# Designing a minibinder for a glutaredoxin family protein

The target is a glutaredoxin family protein from a Chloroflexota bacterium.

Target sequence: MPHEVVLYVAEGCGLCADASRALAALRSAHPFTLTEVDIHTDPELERRYLIEIPVVVVDGLEVARGAIDFLAVRAALGV

Starting binder sequence: DREELERKFNERMEKLFKKFKKRLKEFGDEEFFERARRQFEEEMESIIENDDLSEEEQRRRFRALFRRYERALEIELEVMERRLRRR

Structure prediction before any mutation:
């Protein structure tokens, strides 16, 4: 069963673009599902994350936010 | 050129946060204000340091960044004003 990764983002977020690129690279070597969610589609996500993005959630557990520490993401993925 | 772009963005950032500083100070939510300012600076630096962006793309991302943080500051003020009215 591959891990499920959710990346919370918004338009024009440079840190989000960096995280998206790094996750795509990691995914090319290690299979997992990746879903990018725009926080502006849900008022609850907007209020929770508006100045916290990007936020990385692995298997329902938040593992990193902001300037993402990819050691933490890799640890959560077991890679 | 990079230094001038960074100065311009910093000046715009200062104007944005100054707009809300007086009101947020009245409600005592300095922790949110400082965190928002710090995060804004990190995102601004990410835009400036990305050599692959055209000037038009940099401006588009910067405008989106400004709108997002202005909205965040507005929401925080509405929450604080509502709490004071409910005392």
């Amino acid at each position: 069963m591959p891990h499920e990764v959710v990346l919370y983002v918004a338009e024009g977020c440079g840190l989000c673009a960096d995280a998206s690129r790094a996750l795509a690279a990691l995914r090319s070597a290690h299979p997992f599902t990746l879903t990018e969610v725009d926080i502006h589609t849900d008022p609850e996500l907007e209020r929770r994350y508006l100045i916290e993005i990007p936020v990385v959630v692995v298997d329902g557990l938040e593992v990193a936010r902001g300037a993402i520490d990819f050691l933490a993401v890799r640890a959560a993925l077991g890679v | 050129d990079r230094e001038e772009l960074e100065r311009k963005f910093n000046e715009r950032m200062e104007k944005l946060f100054k707009k809300f500083k007086k009101r947020l100070k009245e409600f005592g939510d300095e922790e949110f204000f400082e965190r928002a300012r710090r995060q804004f600076e990190e995102e601004m630096e990410s835009i400036i340091e990305n050599d692959d962006l055209s000037e038009e793309e940099q401006r588009r991302r910067f405008r989106a960044l400004f709108r997002r943080y202005e909205r965040a500051l507005e929401i925080e003020l509405e929450v604080m004003e509502r709490r004071l009215r409910r005392r």

Every structure and every effect on binding described here is a computed prediction, not a measurement.

## Candidate 1

Problem: The baseline, meaning the best design so far, is at first the starting binder. How does it respond to R68Y, in the binder's third helix?

Solution: Predicted affinity is far lower, and the change is dropped. Binder Arg68 lies against target Leu50 and Ile53 and hydrogen-bonds to the Leu50 backbone. With tyrosine, no reliable binding arrangement emerges. A rigid ring probably cannot stand in for a long, flexible chain tipped with hydrogen-bond donors.

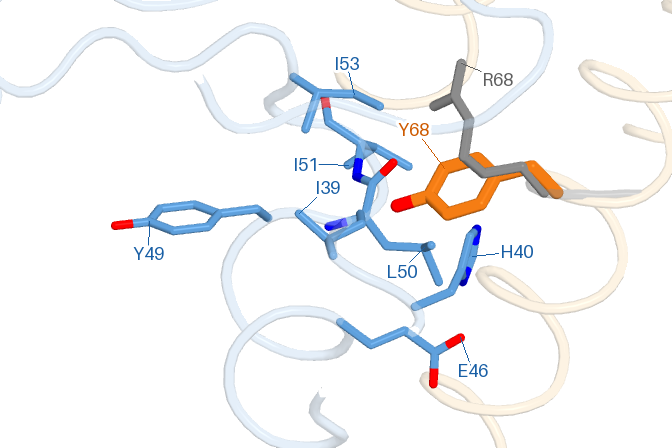
R68Y near target Leu50 and Ile53, with the variant overlaid on the earlier design's pose, the old side chain gray, the new one orange and target residues blue. Each close-up shows one of several predicted models, with close polar atoms joined by dashes; the description keeps to bonds found in a majority of the models.

## Candidate 2

Problem: What does Y69I, also in the third helix, do to the binder?

Solution: It ranks far better and becomes the baseline. Binder Tyr69 rests against target Ile51, whereas isoleucine only grazes it. Meanwhile, Ala36 and Gln39 in the binder's second helix gain contact with Ile51, although Arg68 loses its hydrogen bond to the target's Leu50 backbone. Removing the bulky ring may let the second helix settle around Ile51.

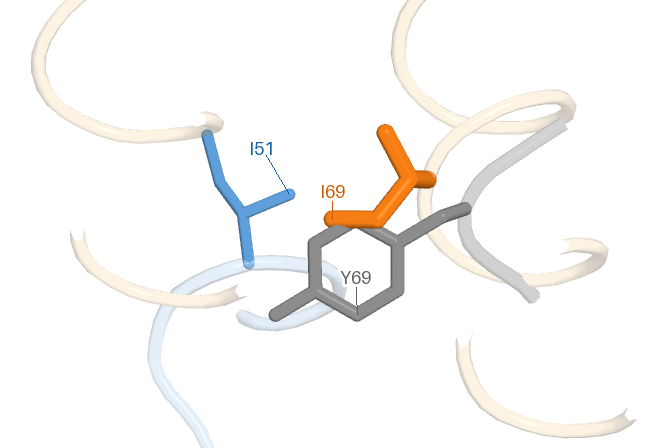
Y69I beside target Ile51.

## Candidate 3

Problem: A64L enlarges a small side chain in the third helix. How does it fare?

Solution: This candidate outperforms the baseline in silico, so A64L joins Y69I. Binder Ala64 touches target Gly12, while leucine packs against neighboring Glu11. Glutamate has a nonpolar stretch before its charged tip, and leucine plausibly covers that stretch better than alanine can.

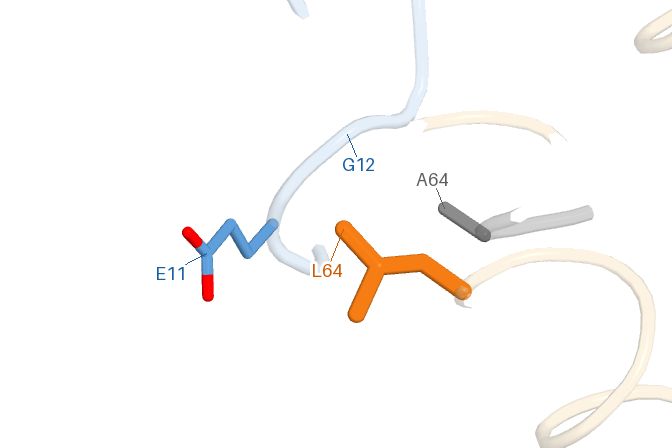
A64L with target Glu11 and Gly12.

## Candidate 4

Problem: What follows from making R35Q/Q39A together in the second helix?

Solution: The pair is computed to be unfavorable and is not kept. Binder Arg35 forms a salt bridge with target Glu52, but neutral Gln35 only brushes Ile51 and Glu52. Binder Ala39 still packs on target Ile51, yet cannot make the hydrogen bond that Gln39 offers the Ile53 backbone. Two polar links vanish at once, and either loss could account for the result.

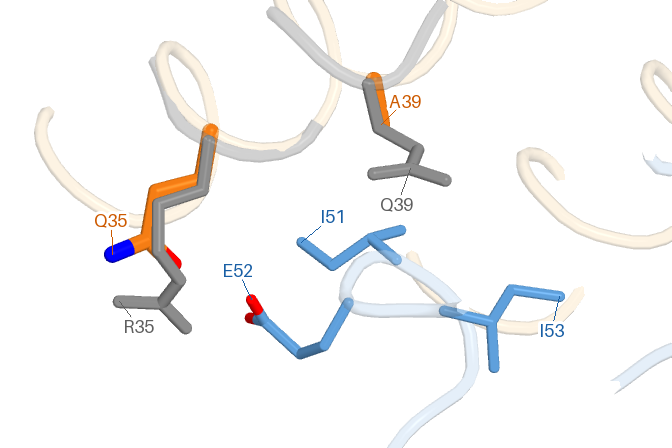
R35Q/Q39A facing target Ile51, Glu52 and Ile53.

## Candidate 5

Problem: L64K puts a positive charge in the third helix. How does it compare with the baseline?

Solution: Lysine comes out behind in the prediction, and Leu64 stays. Both residues pack against target Glu11, and lysine even adds a salt bridge to it. An exposed charge pair may barely repay the cost of shedding water and fixing a flexible chain in place, which could leave leucine's nonpolar contact worth more.

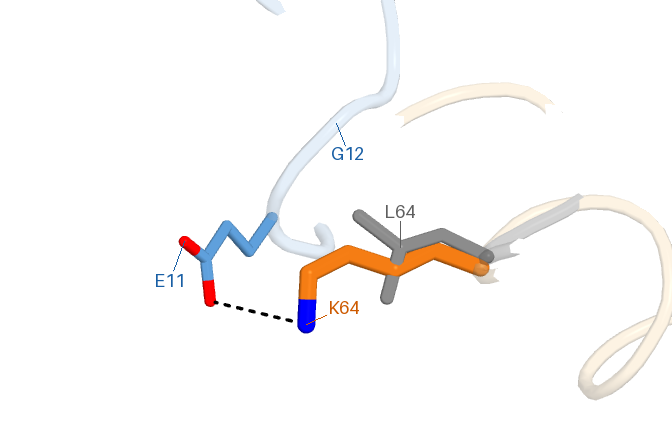
L64K next to target Glu11 and Gly12.

## Candidate 6

Problem: Q39W/R68T alters both the second and third helices. What is the effect?

Solution: The candidate ranks far worse and is set aside. In the baseline, binder Gln39 contacts target Ile51 and the Ile53 backbone, while Arg68 lies along Leu50 and Ile53. The variant has no dependable pose from which to read new contacts. Tryptophan may crowd this target loop and threonine may fall short of it, but their effects cannot be separated.

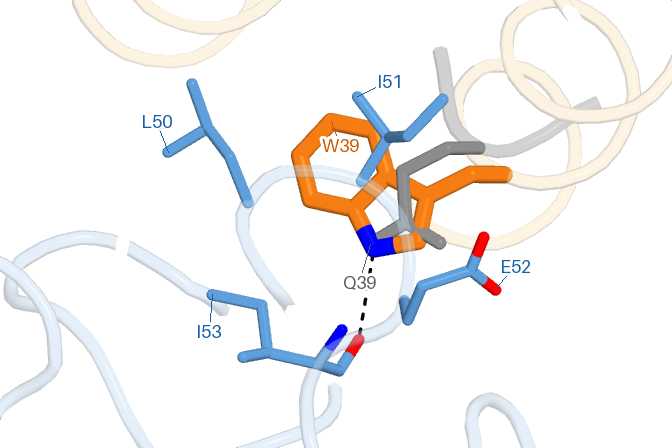
Q39W by the target loop from Leu50 to Ile53.

## Candidate 7

Problem: How does the binder fare with E43F in the second helix and I69V in the third?

Solution: E43F/I69V underperforms by a wide margin in silico, leaving the baseline in place. Binder Glu43 sits against target Cys13 and Leu15, and Ile69 lightly touches Ile51. After the changes, the complex cannot be modelled with confidence. Trading a charged chain for an aromatic ring is the more drastic step, but the smaller valine could also disturb the binder's own packing.

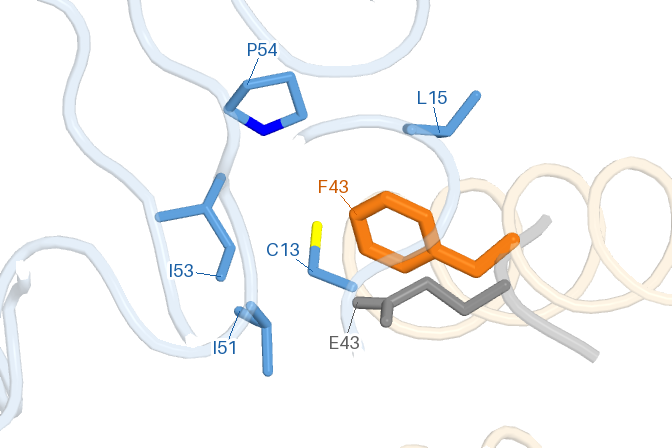
E43F near target Cys13 and Leu15.

## Candidate 8

Problem: E42L/R68K removes an acid from the second helix and swaps one base for another in the third. What happens?

Solution: Predicted affinity is much lower, so neither change is retained. Binder Glu42 packs against target Leu15, which the replacement leucine hardly reaches. Binder Lys68 keeps arginine's contact with target Leu50 but loses Ile53. Preserving the charge thus does not preserve the packing, perhaps because lysine lacks arginine's broad, flat tip. Either change may contribute to the decline.

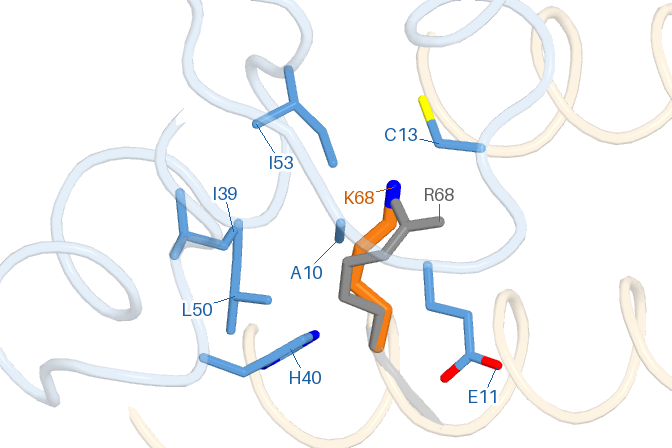
R68K among target residues including Leu50 and Ile53.

## Candidate 9

Problem: What does Q39F, a single aromatic change in the second helix, do?

Solution: It is computed to be strongly unfavorable, and Gln39 remains. Phenylalanine packs against target Ile51 and Ile53 but cannot hydrogen-bond to the Ile53 backbone, and binder Ala36 loses touch with Ile51. New hydrogen bonds appear elsewhere, from binder Glu43 to the target's Gly14 and Leu15 backbone and from binder Arg68 to the Glu11 backbone. These evidently do not compensate, suggesting that the glutamine's bond matters more than added hydrophobic bulk.

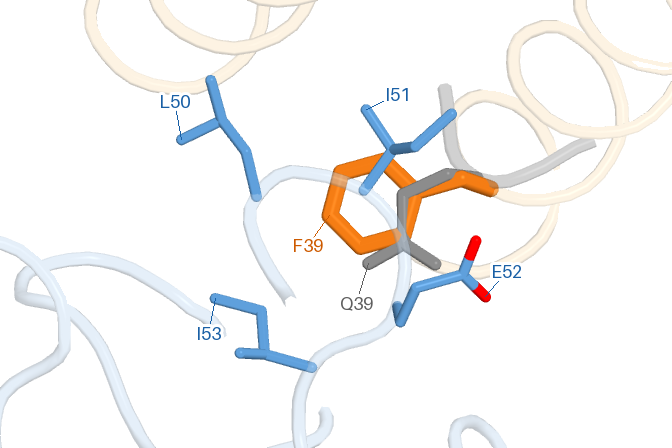
Q39F alongside target Ile51 and Ile53.

## Candidate 10

Problem: Q39N keeps the amide and shortens the side chain by one carbon. How does it rank?

Solution: It ranks worse than the baseline and is discarded. Asparagine hydrogen-bonds to the backbone of target Ile51 instead of Ile53, and gives up glutamine's packing on Ile51, although binder Phe40 now makes contact there. Taken with Q39F, this suggests that the position needs both a polar tip and enough length to reach Ile53.

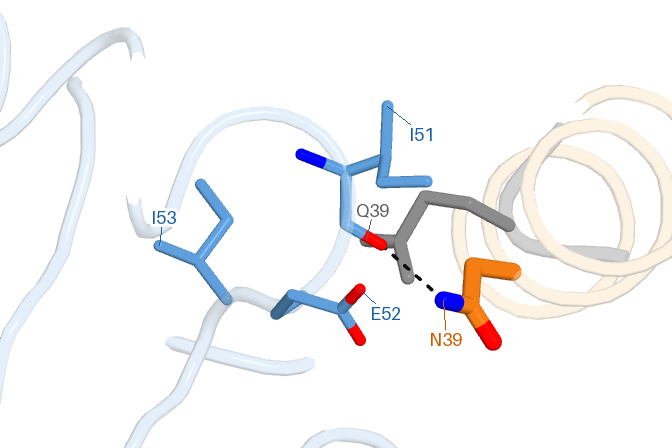
Q39N with target Ile51, Glu52 and Ile53.

## Candidate 11

Problem: Q39A/E43D shortens two side chains in the second helix. What is the outcome?

Solution: The pair comes out far behind in the prediction and is not adopted. Binder Ala39 touches target Ile51 but lacks the bond to Ile53. Binder Asp43 keeps target Cys13 and trades packing on Leu15 for hydrogen bonds to the Gly14 and Leu15 backbone. Binder Phe40 and Ser46 also gain contact with target Ile51 and Leu15, respectively. The missing Ile53 bond fits the pattern at position 39, but the aspartate may share responsibility.

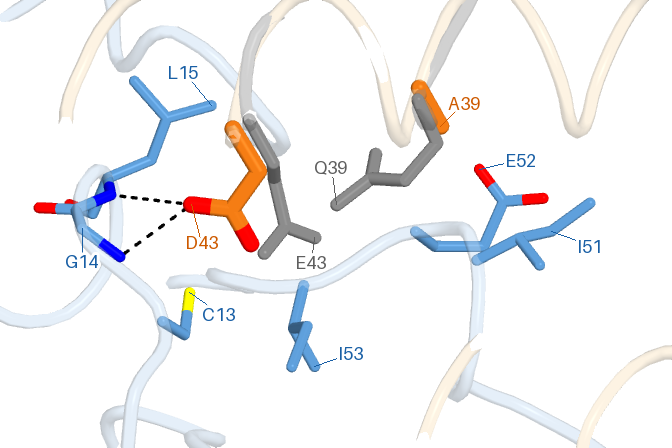
Q39A/E43D with target Cys13 to Leu15 and Ile51 to Ile53.

## Candidate 12

Problem: R61Q removes a positive charge from the third helix. How does the prediction respond?

Solution: Predicted affinity is essentially unchanged, and the baseline keeps Arg61. Arginine and glutamine both rest against target Gly12. Glycine offers no charged side chain, so this contact probably has little use for the arginine's charge.

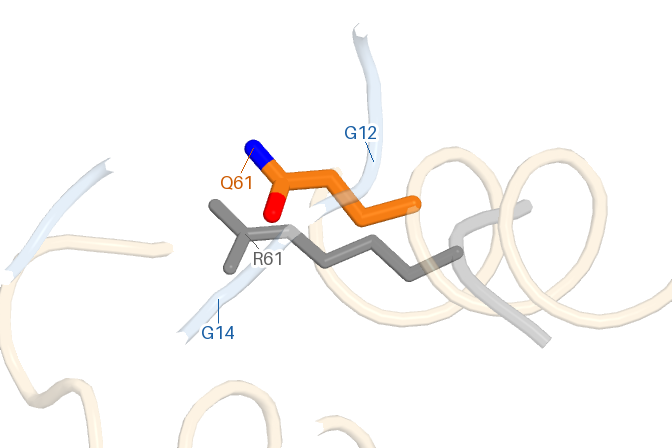
R61Q near target Gly12 and Gly14.

## Candidate 13

Problem: What comes of A72F, which puts a ring in place of a methyl group in the third helix?

Solution: The candidate underperforms badly in silico, so Ala72 stays. Alanine packs on target Leu50, and phenylalanine touches both Leu50 and Ile51. Binder Phe40 also gains contact with target Ile51, and binder Arg60 with Glu11. These added contacts do not explain the decline, though the ring may be too large for the two surfaces to sit comfortably together.

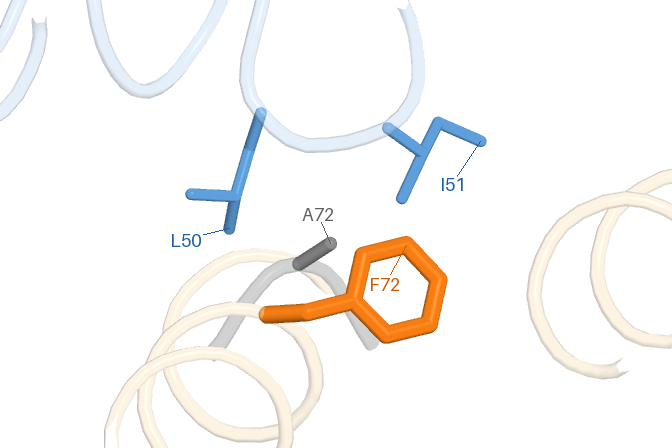
A72F against target Leu50 and Ile51.

## Candidate 14

Problem: E43K/R68N reverses a charge in the second helix and removes one from the third. How does it fare?

Solution: The combination is computed to be highly unfavorable and is dropped. The baseline has binder Glu43 on target Cys13 and Leu15, and binder Arg68 on Leu50 and Ile53, but the variant yields no trustworthy pose. Asparagine may be too short to replace arginine, and lysine may be a poor match near Cys13. Neither can be singled out.

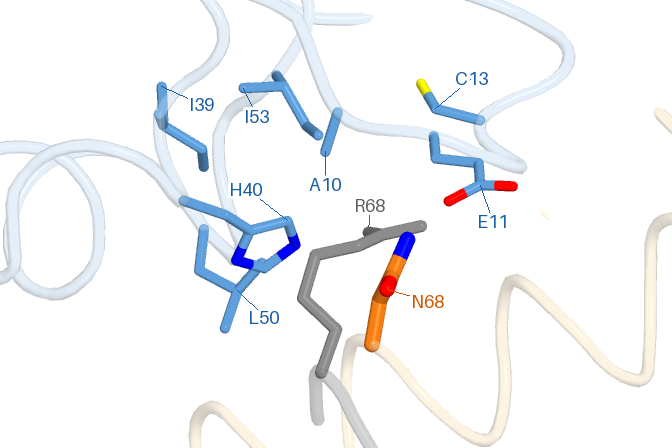
R68N in the vicinity of target Leu50 and Ile53.

## Candidate 15

Problem: What happens when S46H, in the second helix, is combined with R61Q?

Solution: S46H/R61Q comes out ahead in the prediction, and both changes enter the baseline. Binder Ser46 only skims target Gly14 and Leu15, whereas histidine packs against both and hydrogen-bonds to Asp18. Binder Gln61 keeps the contact with target Gly12. Because R61Q alone makes little difference, the gain most likely comes from histidine, whose ring offers both a packing surface and a hydrogen-bond donor.

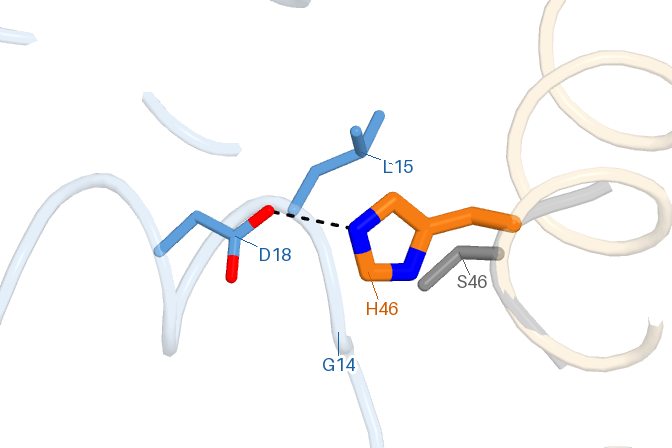
S46H with target Gly14, Leu15 and Asp18.

## Candidate 16

Problem: E30G/E70D replaces a glutamate in each of the second and third helices. What is the result?

Solution: Predicted affinity is lower, and the baseline stands. Neither position has a consistent target contact before or after. Elsewhere, binder Ala36 loses target Ile51, Glu42 loses Leu15, and Arg68 loses its bond to the Leu50 backbone, which is present in this baseline. Binder Gln39 and Ile75 gain target Glu52 and Arg47, respectively. Glycine and aspartate both favor helices less than glutamate does, so the effect may be indirect, through the binder's shape.

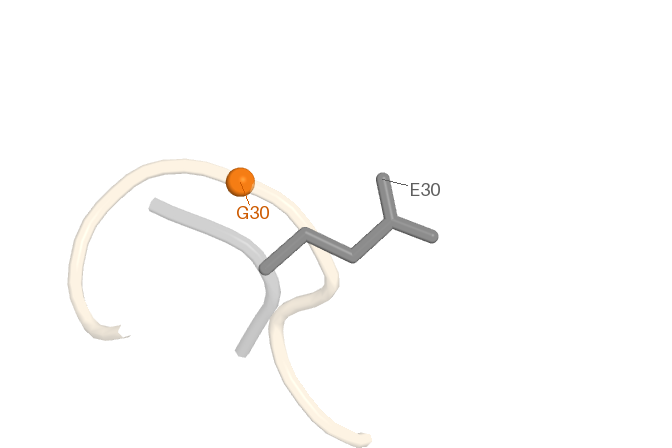
E30G, with no target residue close enough to be drawn.

## The resulting design

The best design is candidate 15, which carries S46H/R61Q/A64L/Y69I. It ranks far better than the starting binder, and its interface is predicted with confidence.

Final binder sequence: DREELERKFNERMEKLFKKFKKRLKEFGDEEFFERARRQFEEEMEHIIENDDLSEEEQRRQFRLLFRRIERALEIELEVMERRLRRR

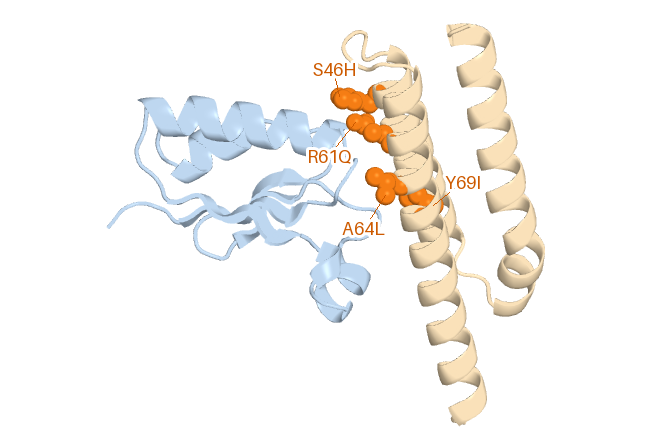
The whole final complex, with the target pale blue, the binder pale orange and the side chains that differ from the start as orange spheres.

## What the predictions favor for this target

The predictions favor a close fit around the target loop from Leu50 to Ile53. Binder Phe32, Arg35, Ala36 and Gln39 surround Ile51, with Arg35 also pairing with Glu52. Position 39 does best as glutamine, which is long and polar enough to bond to the Ile53 backbone. Arg68 spans target Leu50 and Ile53, and every candidate replacing it falls far behind, though only tyrosine is tried alone. Nearby, the preference is for a small residue at 72 and for isoleucine over tyrosine at 69.

Along the target's Glu11 to Asp18 stretch, the predictions favor nonpolar leucine at binder position 64 and histidine at 46, which combines packing with a bond to Asp18. Position 61 accepts arginine or glutamine. Binder Glu42 and Glu43 cover target Leu15 and are reasonable to keep, although they are only changed alongside other positions. Binder Arg60 and Arg71 supply salt bridges to target Glu11 and Glu46, but are never varied.

The predictions argue against aromatic rings at binder positions 39, 68, 69 and 72, a shorter side chain at 39, lysine at 64, and probably helix-weakening changes even away from the interface. Extra contacts or an extra salt bridge do not by themselves mean higher predicted affinity.